# Tuning an antibody against a monooxygenase reductase

The surface this antibody Fv covers belongs to the reductase component of 4-hydroxyphenylacetate 3-monooxygenase. It spans helices, loops and strands, mixing greasy methionine, leucine and tryptophan side chains with a run of glutamates. Every structure and binding effect here is computed by a predictive model, not measured.

The target sequence: MHDDPHFSKHYRDAMAHYAGHVQIVTTASGGVMRGVTATAACSVSDAPPTVLACVNRMNEHNAIFEESGNFALNTLAAHHRPLADAFAGFTGLSAEERFAMAEWEVEASGAPVLADALASFDCRLVEAKAMTTHWILIGEVVSVKMSAPGEALLYYRRGYHYLS

The starting antibody: VH: QVHLQQSGAELLRPGTSVKMSCKASGYTFNIKWIGWTKQRPGHGLEWIGDIFPLFGLTNYNEKFKGKATLTADKSSSTAYMQFSSLTSEDSAIYYCARHHRTILIPNYTYYWGQGTSVTVSS VL: DIILTQDELSNPVTSGESVSISCRSSKSLLYTGGNKRVNWFLQRPGQSPQLLIYLVSNRASGVSDRFSGSGSGTDFTLEISRVKAEDVGVYYCQQQYNNRITFGGGTKLEIK

Here is the predicted structure of the unmutated complex.
């Protein structure tokens, strides 16, 4: 309602207390790939298996998430921290260079899936709902992959943490 | 044109270390994986590990953890492999190769260096 | 770790004949979206290995159409039609799964 910079900062300070499992949300269409680091993702239902993820729609490179009809949630381990930084835009790498850092493959939806993610949720896009600055991507899970257990990569109080 | 030039043959004593090099040209060194493979006479190929030079990200075959150390010098476009505590079992030809870990690329390629012969003798 | 097993060829190959080289994986390499990273290499005498086939069935640039790859799950095959003298060498299968790369033991091709 009010566009107050102090309230926006207070909101961000409060949200820093929400611990999140770090994800890379990925999509592909027409030979173009996109991925973004995010913590705003969760399960919606297990009947049918459904997840959501929020991606910034003010970034023109993220328009492909609405258009592609697919996305994947790639749940990161502690050793993926450099990958998380690259896909968050902290390294200055291009999309092609970011994807070159790791093993990616395609399962059922066409979205890039991280081969050694702790878990990956490969989705057909059901809806991309525009909400303020973000898309809410709603996906029906059409393939799941799990790797060996490892330390989860978390983001909490503006820093990375590991959980085993 | 992609080219991987490996360092020359080494004759070494047991218990010592060796550091061999793989100088790359014809592509962007920092953002491509370089793998290392061992081949003993009468044996097949055995993967040691690989490195992504930009961030020094490494993967090792468990057999070679603690034995092999992979590094890269971005300014010289050169990858290195160091072997410690040499034995006669380390006598082999060692190859570097530039490869891709992702299959989501239009031109999957795999380029090998010429190999470095290592002989360990007393 | 995944073990790739390659059999020896039982008989020498006559020039102009076809040959099949097998590679068996100790663990399925099949995902929902298809087979994963199985590559084939040829190492000619005195040379470095060279890529022939990538991702099970795709020929690398400049590789003759006499070479073809196939397979699924645990069983993979390299087919060589009209074998020539230049095909002499050792053929290796390779896989990449869960950040691990493994080679098969190799299959030597000789011409009688």
């Amino acid at each position: 309602m009010h566009d107050d910079p102090h309230f926006s900062k207070h909101y961000r300070d409060a949200m820093a207390h929400y611990a999140g499992h770090v994800q890379i949300v990925t999509t592909a269409s027409g030979g173009v790939m996109r991925g973004v680091t995010a913590t705003a993702a969760c399960s919606v239902s297990d009947a049918p298996p459904t997840v959501l993820a929020c991606v910034n729609r003010m970034n023109e490179h993220n328009a492909i998430f609405e258009e592609s009809g697919n996305f994947a949630l790639n749940t990161l381990a502690a050793h993926h921290r450099p990958l998380a930084d690259a896909f968050a835009g902290f390294t200055g790498l291009s999309a092609e260079e970011r994807f070159a850092m790791a093993e990616w493959e395609v399962e059922a939806s066409g979205a890039p899936v991280l081969a050694d993610a702790l878990a990956s949720f490969d989705c057909r896009l059901v809806e991309a709902k525009a909400m303020t600055t973000h898309w809410i991507l709603i996906g029906e899970v059409v393939s799941v992959k799990m790797s060996a257990p490892g330390e989860a990569l978390l983001y909490y109080r503006r820093g990375y943490h590991y959980l085993s | 044109q992609v080219h991987l030039q490996q360092s020359g043959a080494e004759l070494l004593r047991p218990g010592t270390s060796v550091k061999m090099s793989c100088k790359a040209s014809g592509y962007t060194f920092n953002i491509k994986w370089i793998g290392w493979t061992k081949q003993r006479p009468g044996h097949g190929l055995e993967w040691i590990g690989d490195i992504f030079p930009l961030f020094g990200l490494t993967n090792y075959n468990e057999k070679f953890k603690g034995k092999a150390t992979l590094t890269a010098d971005k300014s010289s476009s050169t990858a290195y492999m160091q072997f410690s505590s040499l034995t006669s079992e380390d006598s082999a030809i060692y190859y570097c190769a530039r490869h891709h870990r992702t299959i989501l690329i239009p031109n999957y390629t795999y380029y090998w260096g010429q190999g470095t012969s290592v002989t360990v003798s007393s | 770790d995944i073990i790739l097993t390659q059999d020896e060829l039982s008989n020498p190959v006559t020039s102009g004949e076809s040959v099949s080289i097998s590679c068996r994986s100790s663990k399925s390499l099949l995902y929902t979206g298809g087979n994963k990273r199985v590559n084939w290499f040829l190492q000619r005498p005195g040379q470095s290995p060279q890529l022939l086939i990538y991702l099970v069935s795709n020929r690398a640039s400049g590789v003759s159409d006499r070479f073809s790859g196939s397979g699924s799950g645990t069983d993979f095959t390299l087919e060589i039609s009209r074998v020539k003298a230049e095909d002499v060498g050792v053929y290796y299968c390779q896989q990449q799964y869960n950040n691990r790369i493994t080679f098969g033991g190799g299959t030597k091709l000789e011409i009688k």

Numbering runs sequentially along each chain, not by an antibody scheme. Antibody residues are marked heavy-chain or light-chain; all others are the target's. Each design is compared with its parent, the best design so far.

## Heavy-chain I31N and I103V, light-chain G33P

Heavy-chain I31 and I103 rest against the target's E97 and E105, while the backbone of light-chain G33 hydrogen-bonds to E107. Do these substitutions favour binding?

They are predicted to disfavour it, and the model cannot place the antibody reliably. Proline restricts the backbone and lacks an amide hydrogen, which might disrupt the E107 bond, but any of the three could be responsible.

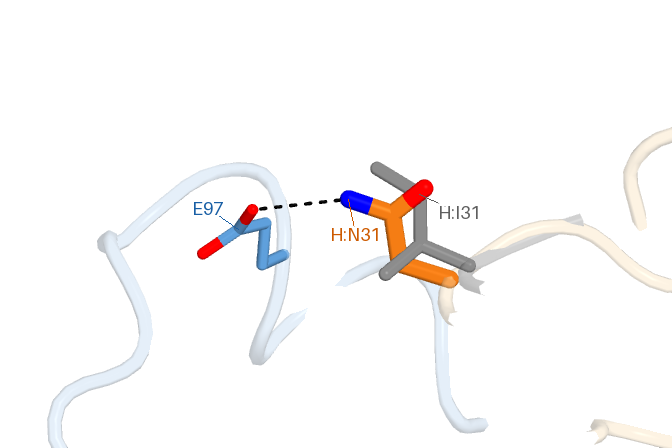
Heavy-chain I31N beside E97, with the old side chain gray, the new one orange and target residues blue. These views use one predicted model apiece and draw its polar contacts as dashes; the text follows the consensus of the predictions, so the two can differ.

## Heavy-chain F52I, F55A and I103L

In CDR-H2, heavy-chain F52 lies against A100 and M101, and heavy-chain F55 against T91, L93 and M101. Heavy-chain I103 touches E105. Would these substitutions mature affinity?

No, predicted affinity erodes, and no dependable binding mode emerges. Removing both aromatic rings plausibly strips cover from the hydrophobic patch around M101.

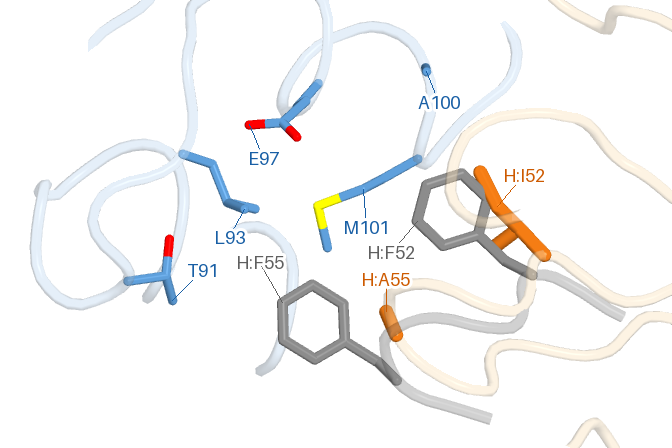
Heavy-chain F52I and F55A near T91, L93, A100 and M101.

## Heavy-chain W33D, F52Y and L104W

Heavy-chain W33 hydrogen-bonds to the A100 backbone and, like heavy-chain F52, touches M101. Heavy-chain L104 nestles among the target's M33, W104, V106 and P112. What happens to binding?

It is predicted to weaken, leaving the antibody's position uncertain. Aspartate brings negative charge to an acidic surface and tryptophan may overfill the leucine's site, though neither is tested alone.

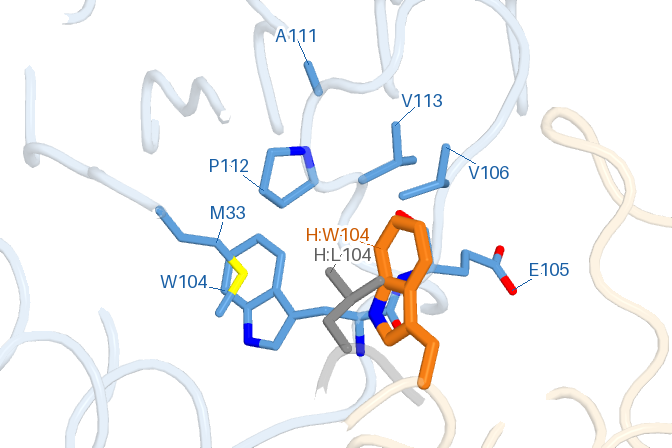
Heavy-chain L104W, laid onto the parent's pose, among the target's M33, W104, V106 and P112.

## Heavy-chain T102F

This CDR-H3 threonine sits against the target's W104. Does phenylalanine improve on the parent?

No, predicted binding declines, and the complex is no longer modelled with confidence. The spot may suit a small polar residue better than a large ring.

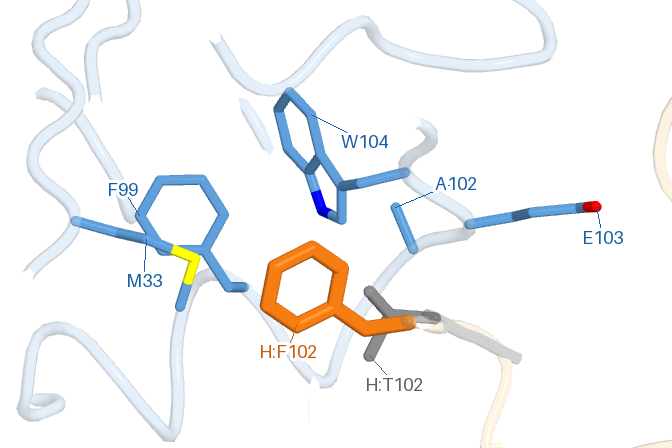
Heavy-chain T102F near the target's F99, A102, E103 and W104.

## Heavy-chain L104A

This leucine fills the hydrophobic site formed by the target's M33, W104, V106 and P112. What is the outcome with alanine?

A predicted reduction, with no settled placement. A methyl group probably cannot reach across the site, which suggests the leucine is an anchor.

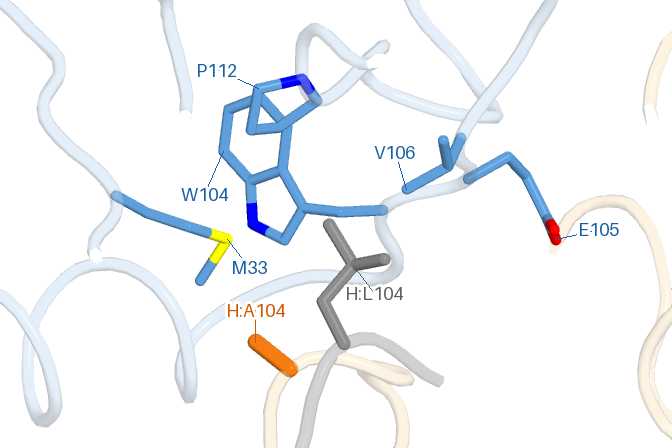
Heavy-chain L104A facing the target's M33, W104, V106 and P112.

## Light-chain T32S

This CDR-L1 threonine only grazes E107, A108 and S143. Does serine make the antibody less effective?

No, it is predicted to be about equally effective, and the parent stays. Serine hydrogen-bonds to E107 and S143, while light-chain K36 loses its salt bridge to E105. Gain and loss may cancel.

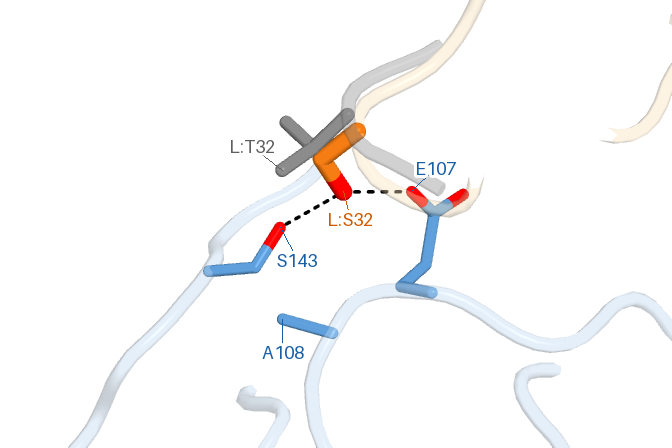
Light-chain T32S beside E107, A108 and S143.

## Heavy-chain F55L, light-chain T32V and G33A

Heavy-chain F55 covers T91, L93 and M101. Light-chain T32 brushes E107, to which light-chain G33 bonds through its backbone. Is this combination favourable?

The model finds it unfavourable and offers no trustworthy complex. The aromatic ring or the glycine's flexibility may be missed, but their effects cannot be separated.

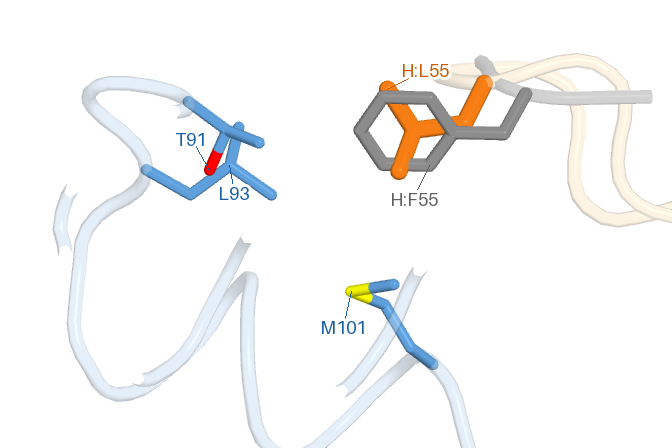
Heavy-chain F55L against T91, L93 and M101.

## Heavy-chain T102V, light-chain Y31N and N99Q

Heavy-chain T102 touches the target's W104. Light-chain Y31 lies along E105 and E107 and hydrogen-bonds to K145, and light-chain N99 bonds to D116. Is this an affinity-maturing step?

No, computed affinity falls and the docking becomes unreliable. Each substitution removes or moves a polar group, so disturbed hydrogen bonding is one possible cause.

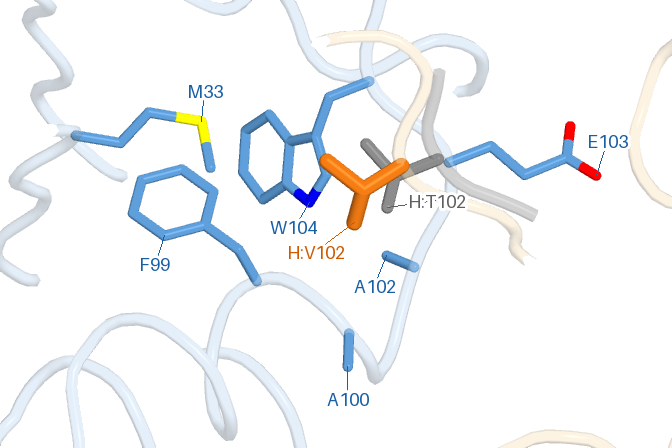
Heavy-chain T102V near the target's F99, A102, E103 and W104.

## Light-chain K36H

This lysine forms a salt bridge with E105. What does histidine do to binding?

Predicted binding becomes weaker, without a clear pose. Histidine is shorter and mostly neutral, a poorer partner for glutamate. Yet the serine design lost this bridge at no net cost, so that may not be the whole explanation.

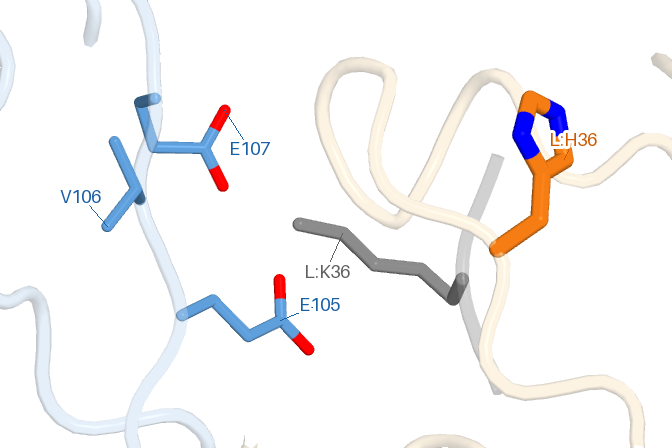
Light-chain K36H near E105, V106 and E107.

## Heavy-chain I31V

This CDR-H1 isoleucine leans on E97. Does valine, one carbon smaller, improve on the parent?

Yes, predicted binding improves, and this design becomes the parent. Valine touches the same E97, so the contacts do not explain the gain.

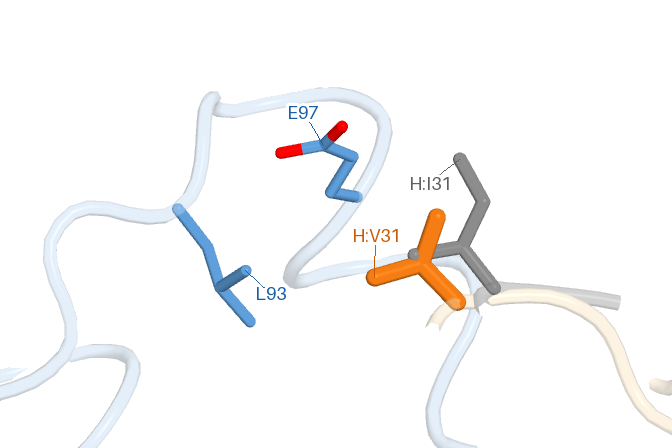
Heavy-chain I31V beside L93 and E97.

## Heavy-chain T102W, light-chain N35I and N99M

Heavy-chain T102 adjoins the target's W104. Light-chain N35 has no lasting contact, while light-chain N99 hydrogen-bonds to E103 and D116. How does this design fare?

It shows a large predicted reduction, and the model cannot settle on a complex. Tryptophan may repeat phenylalanine's problem at heavy-chain 102, and methionine cannot replace asparagine's side-chain hydrogen bonding.

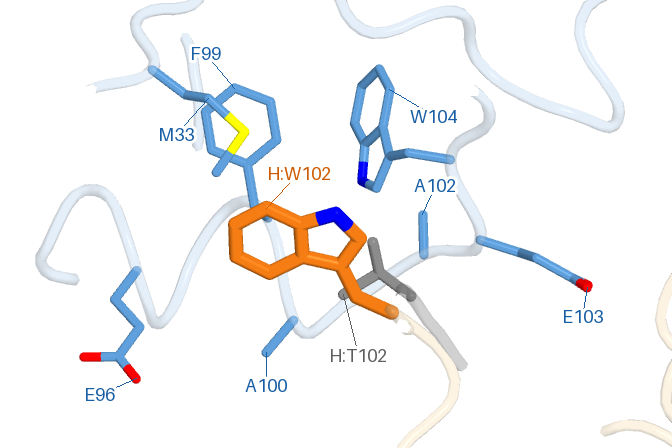
Heavy-chain T102W near the target's M33, F99, E103 and W104.

## Heavy-chain F55H, light-chain N35W and Q96R

Heavy-chain F55 sits on T91, L93 and M101. Light-chain N35 makes no regular contact, and light-chain Q96 now just skims E103. Is the antibody less effective with these substitutions?

Yes, far less in the prediction, with no credible pose. Histidine may be too polar for the patch, or the two bulkier light-chain residues may crowd their loops.

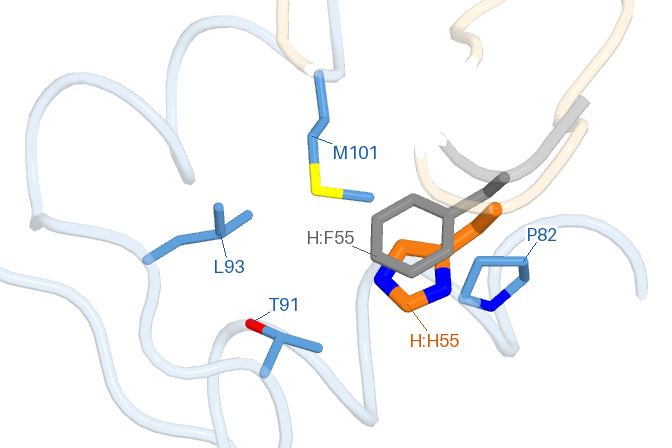
Heavy-chain F55H near P82, T91, L93 and M101.

## Heavy-chain I105L, light-chain T32R and N98L

Heavy-chain I105 has no stable contact. Light-chain T32 lightly touches E107, and light-chain N98 grazes E103 and A115. Do these substitutions help or hinder binding?

They are predicted to help, and all three enter the parent. Heavy-chain L105 reaches E96 and A100. Light-chain R32 forms salt bridges with E105 and E107, despite lying near the positive K145. Light-chain L98 rests on E103, A115 and D116, its backbone bonding to E103.

Light-chain Y97 also gains a hydrogen bond to E105, while light-chain G33 and N99 lose theirs to E107 and D116. Better charge pairing and wider packing probably outweigh the losses, but no single substitution can take the credit.

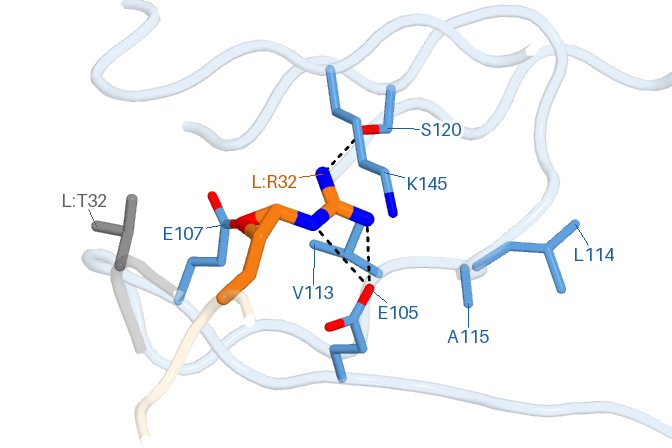
Light-chain T32R among E105, E107 and K145.

## Heavy-chain L104V

The leucine still contacts the target's M33, W104, V106 and P112. Would valine mature affinity?

No, modelled affinity erodes. Valine keeps M33 and W104 but loses V106 and P112. Together with the alanine result, this suggests the site needs leucine's reach.

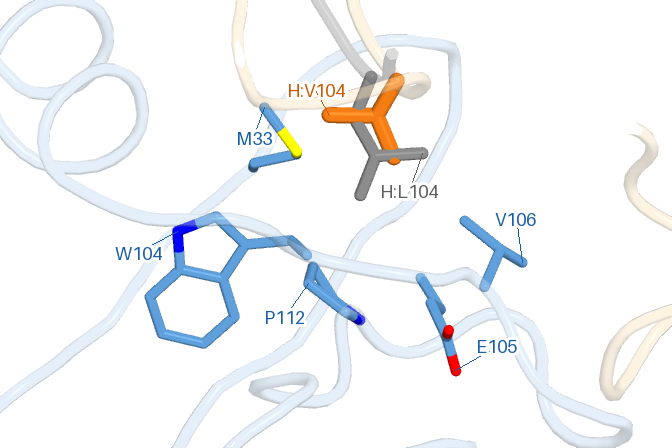
Heavy-chain L104V facing the target's M33, W104, V106 and P112.

## Heavy-chain R101M and L105A, light-chain K36R

Heavy-chain R101 forms a salt bridge with E103, and heavy-chain L105 touches E96 and A100. Light-chain K36 no longer has a steady partner. What is the consequence for binding?

Predicted binding is essentially unchanged, so the parent stays. The methionine lies against A102 and E103, the alanine loses contact, and the new arginine brushes V106. Light-chain N99 gains a backbone bond to E103 as light-chain Y97 loses its bond to E105. The lost contacts appear either dispensable or compensated.

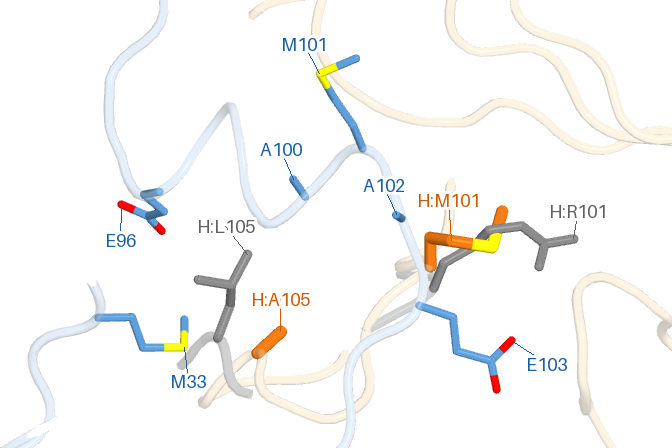
Heavy-chain R101M and L105A near the target's E96, A100, A102 and E103.

## Heavy-chain F52Y and I103F, light-chain L98S

Heavy-chain F52 touches M101, and heavy-chain I103 skims the target's W104. Light-chain L98 covers E103, A115 and D116. Is binding better than the parent's?

No, it is predicted to decline. Tyrosine keeps M101, while the new phenylalanine finds no partner. Serine retains the backbone bond to E103 but gives up the leucine's packing. Light-chain Y97 loses its bonds to E105 and K145, although light-chain N99 regains D116. A looser light-chain grip is a plausible cause.

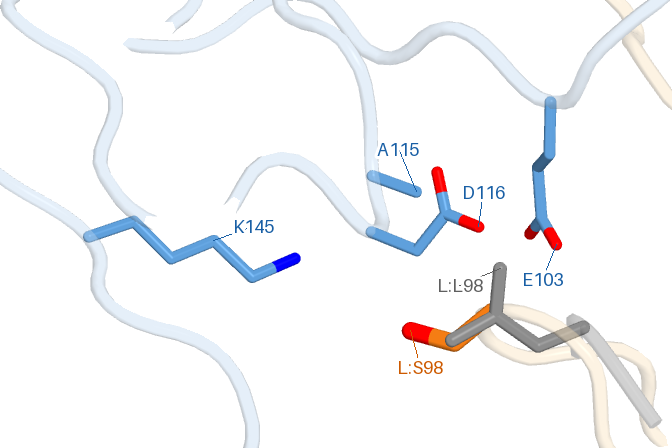
Light-chain L98S beside E103, A115 and D116.

## Heavy-chain L54Y, H100Q and I103T

Heavy-chain L54 rests on L93. Heavy-chain H100 makes no sustained contact, and heavy-chain I103 only brushes the target's W104. What is the binding outcome?

A predicted improvement, and all three are kept. Tyrosine lies on L93 and T91 and hydrogen-bonds to the T91 backbone. Neither glutamine nor threonine holds a contact, so tyrosine is the likeliest contributor, though it is not tested alone.

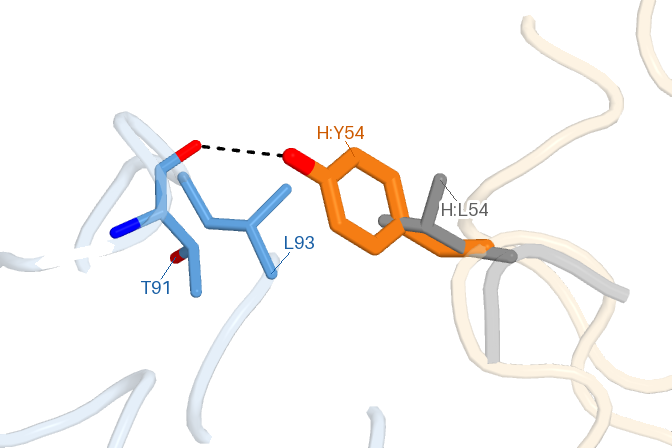
Heavy-chain L54Y against T91 and L93.

## The resulting antibody

The best design overall carries heavy-chain I31V, L54Y, H100Q, I103T and I105L, with light-chain T32R and N98L. It is predicted to bind far better than the start, with moderate confidence in the modelled interface.

Its sequence: VH: QVHLQQSGAELLRPGTSVKMSCKASGYTFNVKWIGWTKQRPGHGLEWIGDIFPYFGLTNYNEKFKGKATLTADKSSSTAYMQFSSLTSEDSAIYYCARHQRTTLLPNYTYYWGQGTSVTVSS VL: DIILTQDELSNPVTSGESVSISCRSSKSLLYRGGNKRVNWFLQRPGQSPQLLIYLVSNRASGVSDRFSGSGSGTDFTLEISRVKAEDVGVYYCQQQYLNRITFGGGTKLEIK

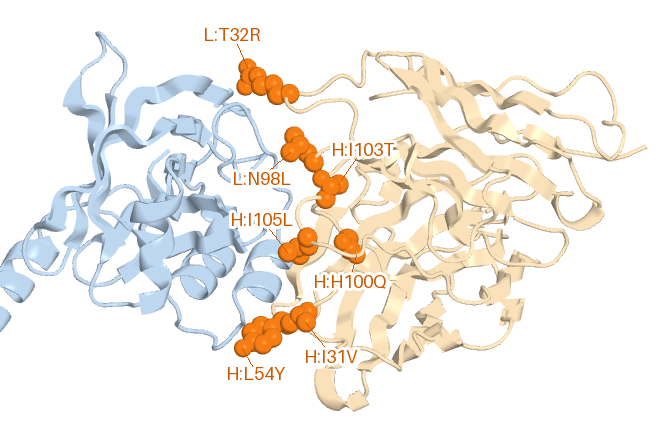
The final complex, with the target pale blue, the antibody pale orange and side chains that differ from the start as orange spheres.

## What this target wants

The predictions favour hydrophobic cover from the heavy chain. Heavy-chain L104 fills the site between the target's M33, W104, V106 and P112, and heavy-chain W33, F52 and F55 surround M101. Valine is preferred to isoleucine at heavy-chain 31. Tyrosine at heavy-chain 54, favoured as part of a combination, offers both a ring and a hydrogen bond to T91.

On the light chain, the favoured arrangement pairs R32 with the target's E107, bonds Y97 to E105 and K145, and lays L98 over A115 and D116, though the support again comes from combined substitutions.

The predictions argue most directly against shortening heavy-chain L104, putting a bulky ring at heavy-chain 102, or placing histidine at light-chain 36. Every design that replaces heavy-chain F52 or F55, or light-chain G33 or N99, also fares worse, always alongside other substitutions, so these are best changed with caution.